Biochemist: The target is cytidylate kinase from Hungatella hathewayi: MERAITISREFGSGGRELGVRLAESLGIPFYDKELISMAAEESDMPEDAFLHYDENMPLIKDPLDRHFYSPFSSIYQVPMSDQIFLAQSRVIRKLAEQGPCVIVGRCADMVLENSVNLFIYAKMKDRIRRMNSLETGVDPVKMESRIREVDRKRKDYYQYYTGNEWGKAQNYHLSLESGLVGVDGCLKAVLAYLESVQ

The starting nanobody is: DVQLVESGGGVVQPGGSLRLSCVASGYTSPIELSGWYRQAPGKEREKVAHIVTERIINYADSAKGRFTISRDESKNTVYLQMNSLRPEDTAAYYCRAIFSTSYIDYWGQGTLVTVSS

In silico complex, binder last:
Amino acid sequence: MERAITISREFGSGGRELGVRLAESLGIPFYDKELISMAAEESDMPEDAFLHYDENMPLIKDPLDRHFYSPFSSIYQVPMSDQIFLAQSRVIRKLAEQGPCVIVGRCADMVLENSVNLFIYAKMKDRIRRMNSLETGVDPVKMESRIREVDRKRKDYYQYYTGNEWGKAQNYHLSLESGLVGVDGCLKAVLAYLESVQ
Amino acid sequence: DVQLVESGGGVVQPGGSLRLSCVASGYTSPIELSGWYRQAPGKEREKVAHIVTERIINYADSAKGRFTISRDESKNTVYLQMNSLRPEDTAAYYCRAIFSTSYIDYWGQGTLVTVSS
């Protein structure tokens, strides 16, 4: 496998788990949370700012972005979200140059020029079931609201930086519904697809 | 001594066109993000368009289909072609750049665009 593989995903669809298993099956590195630490090192910015803005476009009133949207600002400050996106993008490009890898989210499908781009989705009921089985101690009644909020943040982030519609099938090489076949079925489909990639 | 100098603003009738230019000088590294932003009187500054990582282009909904951002690397110039201008496009337009080595944000002084009949 000579190309990076990017995975965009709806929250609770199993896309991250697919990414881990795909990387194991291909014997290549997997990157998700590691991007946060790497980008903080690259940019000399605090890691907690990266956690706050990771795949997130906070509201205009967010104190960390305040200077960019303030009518009183002379506007010599980069909005924190833009700094974080650019730092992560540089890390993503460096990692893909080192060899094939699996990268989750962070607009990697658009940041990289020659990656195989996946989108993993599932019906809300399947995502609620999956997340309830994985997260004990979380109020199950609030799980749907949490899923919708995470998806909204991911969609807003992706569309703000790329201009493309998040999750639109035409924007990816392979989009898979995970509720019917599970992560195992998705893995088989991806591996079969990759055999045809030149 | 990084400087961004905008030009091309002015007064135009509705339906008209303007081309804004932003020339960058005094820098030592490549541009990672360049863009055009605007601020109408009494309103907050908003993105009109940007180019990120030299090739990813995005427009605000208000600009899609009417405005085109582009860059000429040989001249270190970022353009905004504005067509089908409307009175609500009246604003100060600012050029923005972020360079690859420092993530320091630079802004031009702005160029005024007035669209009135």

Where does it sit?

Structural biologist: Numbering sequentially along each chain, its CDR2 meets target Phe85, Met110 and Gln159 to Gly163. CDR3 covers target Val78, Asp82 and Leu86, and CDR1 reaches target Arg93. All structures and outcomes here are computed, with nothing measured in a lab.

Biochemist: True or false: swapping binder Arg55 to Lys changes predicted binding very little.

Structural biologist: True, so Arg stays. In CDR2, Arg forms a salt bridge with target Glu113 and hydrogen bonds to the Met110 and Val111 backbone. Lys loses these but bonds to the Asp109 and Leu112 backbone, apparently a fair exchange.

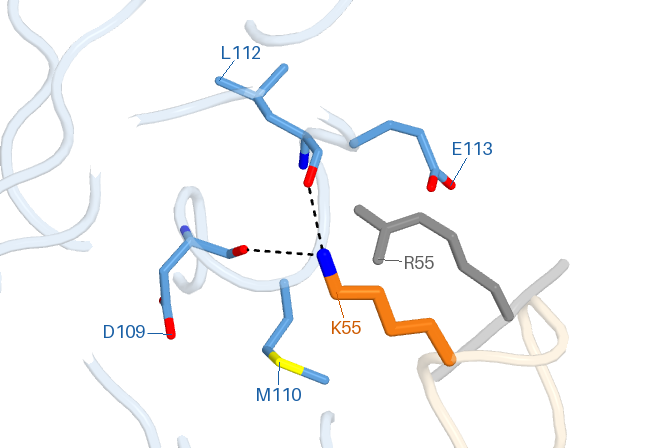
Arg55 to Lys near target Met110 and Glu113, old binder overlaid on the new pose, with the old side chain gray, the new orange and the target blue. Dashes in these pictures mark polar contacts in a single prediction; some don't hold up in repeat predictions, and the text doesn't count them.

Biochemist: Does binding get worse or better with Thr101 to Lys plus Tyr103 to His, in CDR3?

Structural biologist: Better, by prediction, and this becomes the working design. Thr only grazes target Arg90, whereas Lys pairs with Glu42. His gives up Tyr's contacts with target Ser43, Leu86, Ala87 and Arg90, instead touching Met45 and hydrogen-bonding to Gln83 and, backbone to backbone, Val78. Neither swap can take sole credit.

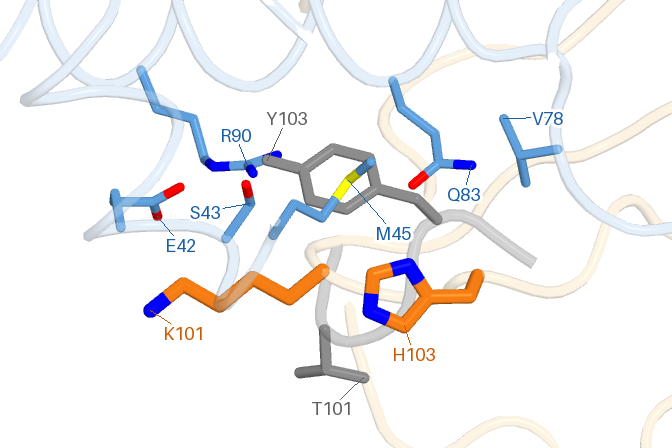
Thr101 to Lys and Tyr103 to His near target Glu42, Gln83 and Arg90, old binder overlaid on the new pose.

Biochemist: Any benefit from Val52 to Ile?

Structural biologist: Yes, a predicted benefit, and it is kept. Both CDR2 side chains rest against target Phe85, and the extra carbon may fit that hydrophobic surface more snugly. Farther off, binder Tyr106 and Trp107 gain contacts with target Ile75 and Ser74.

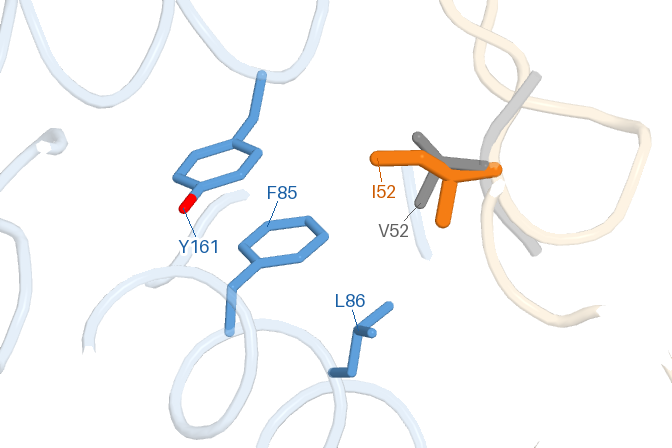
Val52 to Ile beside target Phe85, Leu86 and Tyr161.

Biochemist: True or false: His103 to Asn leaves predicted binding much as it is.

Structural biologist: True, and His remains. Asn drops the contacts with target Met45 and Gln83 but keeps the backbone bond to Val78, which may matter more.

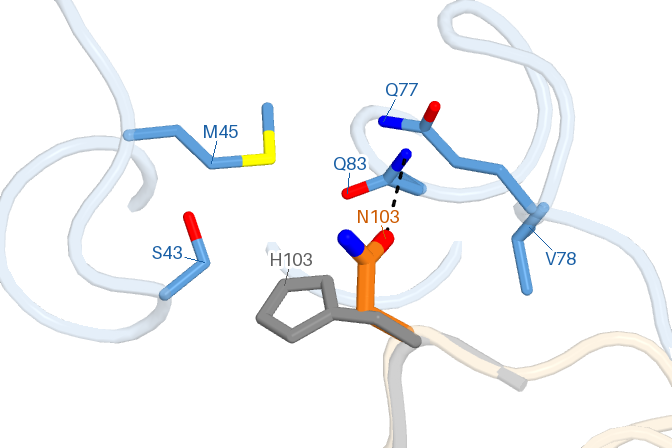
His103 to Asn near target Met45, Val78 and Gln83.

Biochemist: Is Glu32 to Asp, in CDR1, worse or better?

Structural biologist: Worse, most likely, so the working design keeps Glu. It forms salt bridges with both target Arg90 and Arg93. Asp touches Leu86 and holds Arg90 but loses Arg93, presumably because it is a carbon shorter.

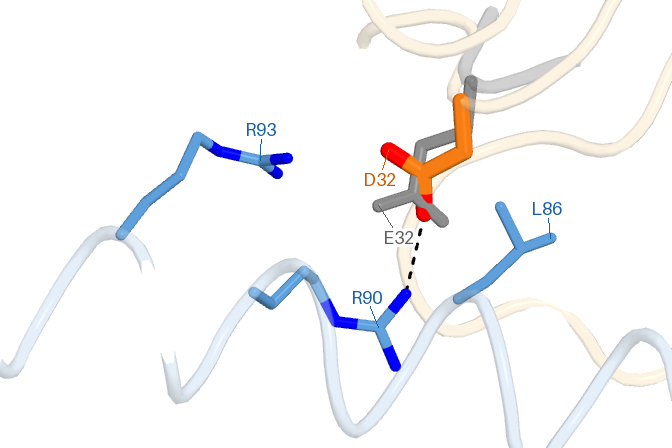
Glu32 to Asp facing target Leu86, Arg90 and Arg93.

Biochemist: Any gain from Ile56 to Tyr?

Structural biologist: None. It's a large predicted liability and is dropped. Ile nestles among target Met110, Val111 and Thr162. Tyr bonds to the Met110 backbone but loses Val111, and the pose shifts, costing binder Lys47 and His50 their bonds to target Tyr160 and Tyr161, though His50 finds Tyr160 instead. The ring probably fits poorly.

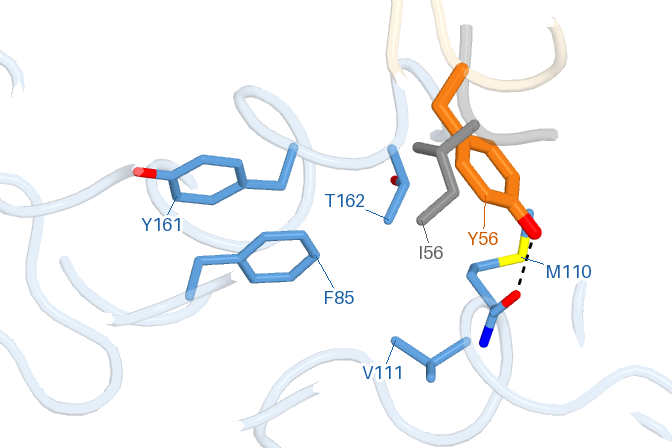
Ile56 to Tyr among target Met110, Val111 and Thr162.

Biochemist: True or false: Asn58 to Arg makes little predicted difference.

Structural biologist: True, so Asn stays. From CDR2 it hydrogen-bonds to the backbone of target Gln159 and Tyr160. Arg keeps only the Tyr160 bond and lies against that residue, in a shifted pose. The contacts don't explain why this costs so little.

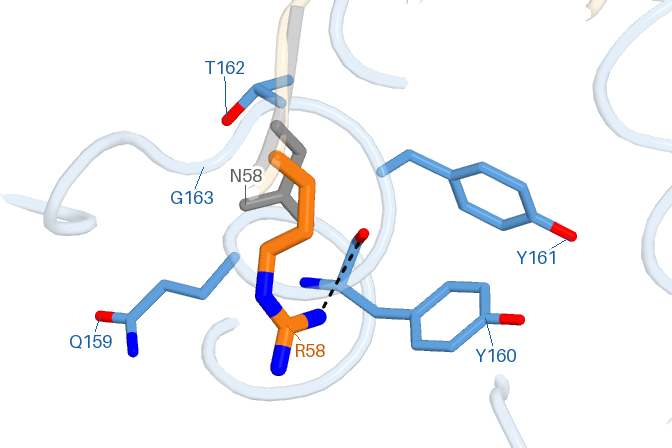
Asn58 to Arg along target Gln159 to Gly163.

Biochemist: Worse or better with Asp105 to Glu, in CDR3?

Structural biologist: Better in the prediction, and it is carried forward. Both residues touch target Tyr76 and Val78 and share a backbone bond with Tyr76. Glu also brings its charge near target Asp82, normally unfavorable, so the gain has no clear explanation.

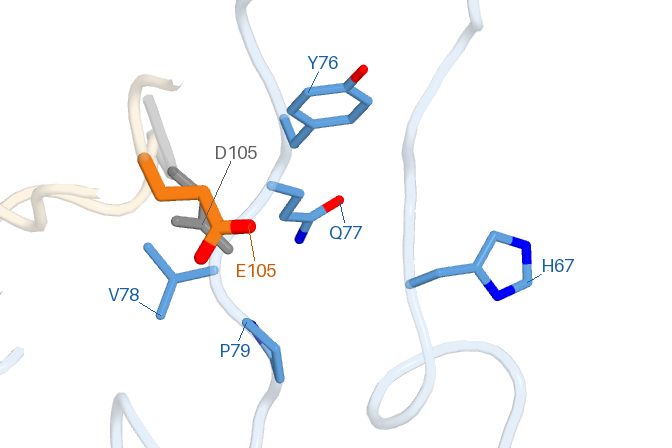
Asp105 to Glu beside target Tyr76 and Val78.

Biochemist: Does Ile57 to Leu help?

Structural biologist: No benefit and no harm are predicted, and Ile is retained. Either CDR2 residue merely brushes target Thr162, so its shape probably matters little.

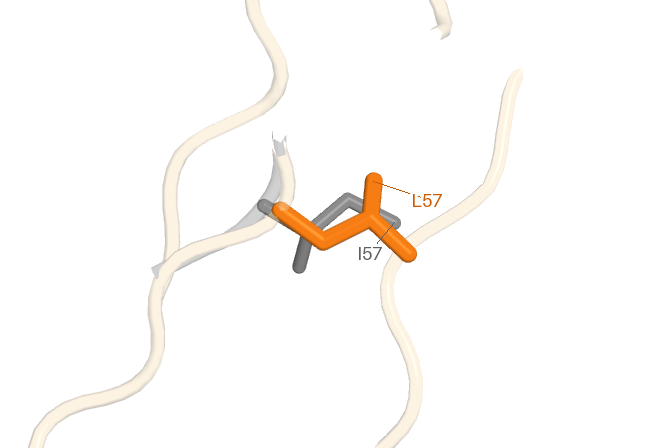
Ile57 to Leu, with no target residue close enough to draw.

Biochemist: True or false: Ile56 to Met hardly changes predicted binding.

Structural biologist: False; it improves, and Met joins the working design. It touches the same target Met110, Val111 and Thr162, while binder His50 and Ile52 gain contacts with target Tyr160 and Tyr161. A flexible, unbranched chain may let CDR2 settle better.

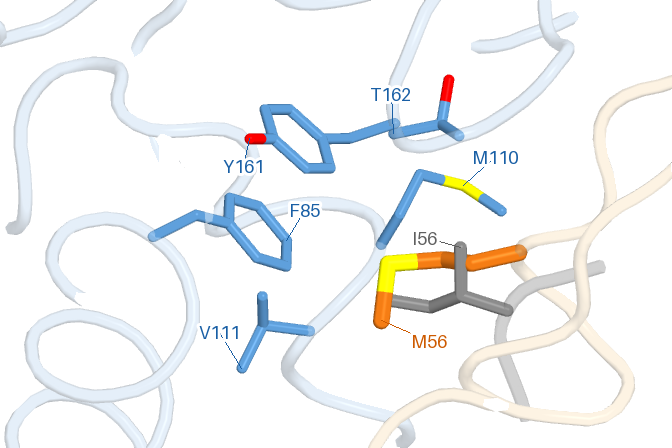
Ile56 to Met among target Met110, Val111 and Thr162.

Biochemist: And is Met56 to Phe worse or better?

Structural biologist: Far worse, by prediction, so Met stays. Phe keeps Met's partners and adds target Phe85, but binder Ile52 loses target Tyr161 and binder Arg55 no longer leans on Met110. The rigid ring seems to unsettle its neighbors.

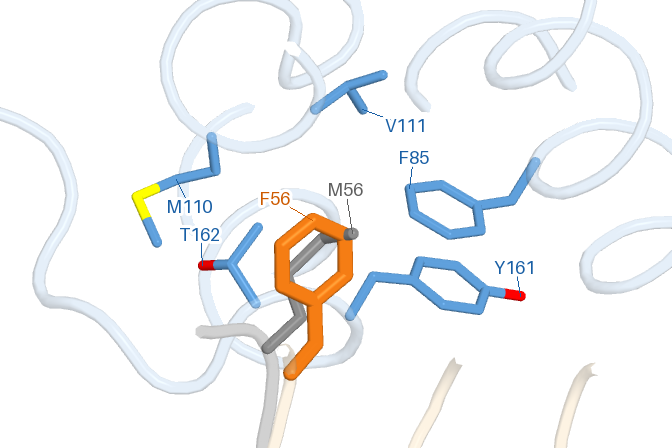
Met56 to Phe near target Phe85, Met110 and Thr162.

Biochemist: Any benefit from His103 to Asn in the current working design?

Structural biologist: No predicted benefit or harm, and His stays. Again the contacts with target Met45 and Gln83 go, while the Val78 backbone bond persists.

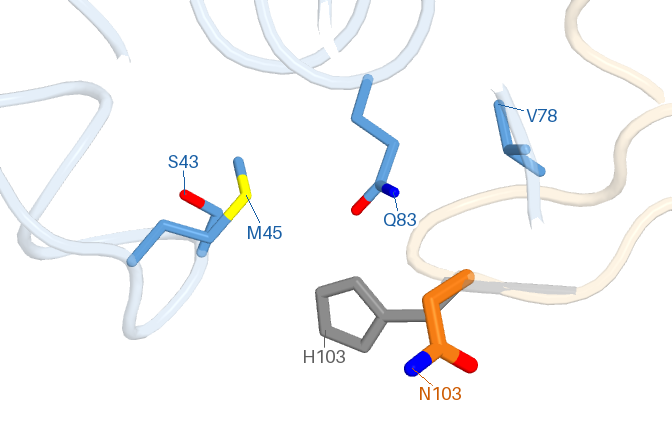
His103 to Asn near target Met45, Val78 and Gln83.

Biochemist: True or false: Ile98 to Phe has little effect on predicted binding.

Structural biologist: False; it deteriorates, so Ile is kept. In CDR3, Ile sits against target Val78, Asp82 and Leu86. Phe trades Asp82 for Gln83, and binder His103 loses target Met45, suggesting that the ring is too bulky.

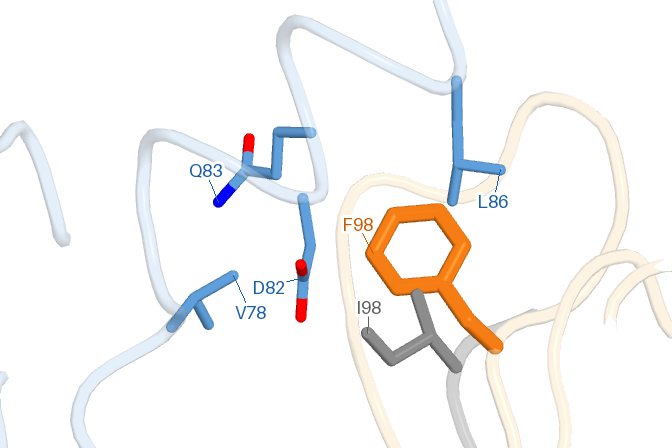
Ile98 to Phe among target Val78, Asp82, Gln83 and Leu86.

Biochemist: Does Met56 to His make things worse or better?

Structural biologist: Much worse, the predictions say, and Met remains. His bonds to the target Met110 backbone but loses Val111 and Thr162. Binder Arg55 regains its salt bridge to target Glu113 yet loses its bonds to Met110 and Leu112. Polar or not, rings appear ill suited here.

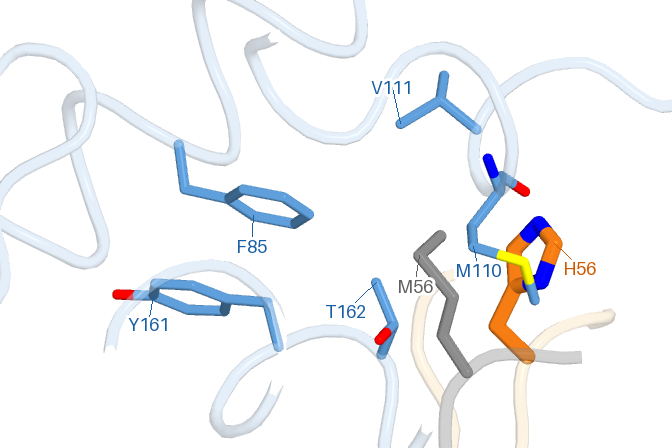
Met56 to His near target Met110, Val111 and Thr162.

Biochemist: Any benefit from Ile52 to Tyr together with Arg55 to Ser?

Structural biologist: None. The pair is a predicted liability and is discarded. Tyr keeps target Phe85 and reaches Leu86, Ser89 and Arg93, but loses Tyr161. Ser forfeits Arg's bonds to the target backbone at Asp109, Met110 and Leu112. Either swap, or both, could be responsible.

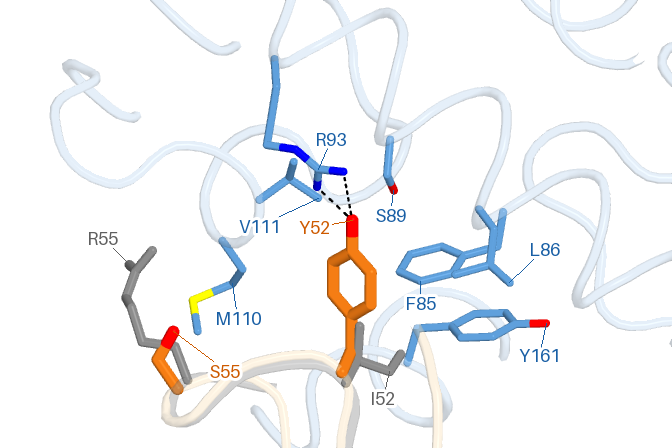
Ile52 to Tyr and Arg55 to Ser near target Phe85, Arg93, Met110 and Tyr161.

Biochemist: True or false: Ile104 to Met changes predicted binding very little.

Structural biologist: True, and Ile stays. In CDR3 it touches target Ile75. Met extends along that strand to Tyr76 and Gln77, but the added contact brings no evident gain.

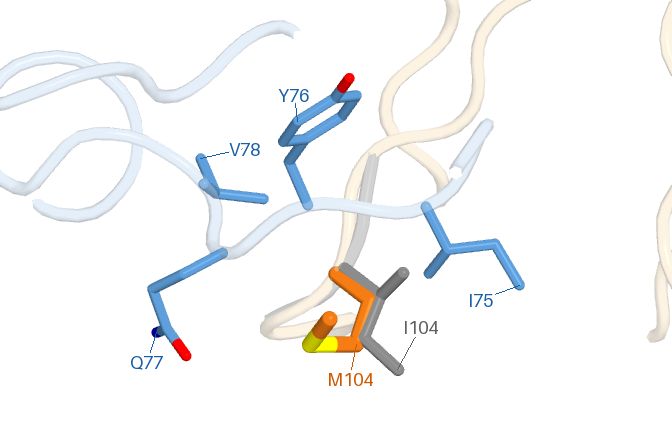
Ile104 to Met along target Ile75, Tyr76 and Gln77.

Biochemist: Which design comes out best?

Structural biologist: The one carrying Ile52, Met56, Lys101, His103 and Glu105. It is predicted to bind far better than the start, with a confidently modelled interface: DVQLVESGGGVVQPGGSLRLSCVASGYTSPIELSGWYRQAPGKEREKVAHIITERMINYADSAKGRFTISRDESKNTVYLQMNSLRPEDTAAYYCRAIFSKSHIEYWGQGTLVTVSS

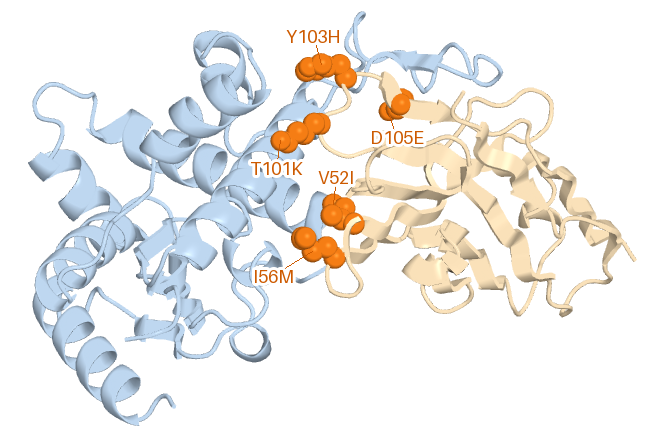
The final complex, target pale blue and binder pale orange, with side chains that differ from the start as orange spheres.

Biochemist: So what does this target want from a binder?

Structural biologist: The predictions favor aliphatic side chains on its hydrophobic patches: binder Ile52 on target Phe85 and Tyr161, flexible Met56 among Met110, Val111 and Thr162, and Ile98 against Val78 and Leu86. They favor an acid at binder 32 long enough to reach target Arg90 and Arg93, and Glu over Asp at 105. Lys101 and His103 help as a pair, though Asn serves as well at 103.

Hydrogen bonds to the target backbone carry much of the rest. Binder His50 and Asn58 hold target Gln159 to Tyr161, a long basic residue at 55 holds the stretch around Met110, and binder 103, 105 and 107 pair with target Val78, Tyr76 and Ser74. Binder 57, 58 and 104 tolerate the swaps tried. The predictions argue against Asp at 32, Phe at 98, Tyr52 combined with Ser55 and, most strongly, an aromatic ring at 56.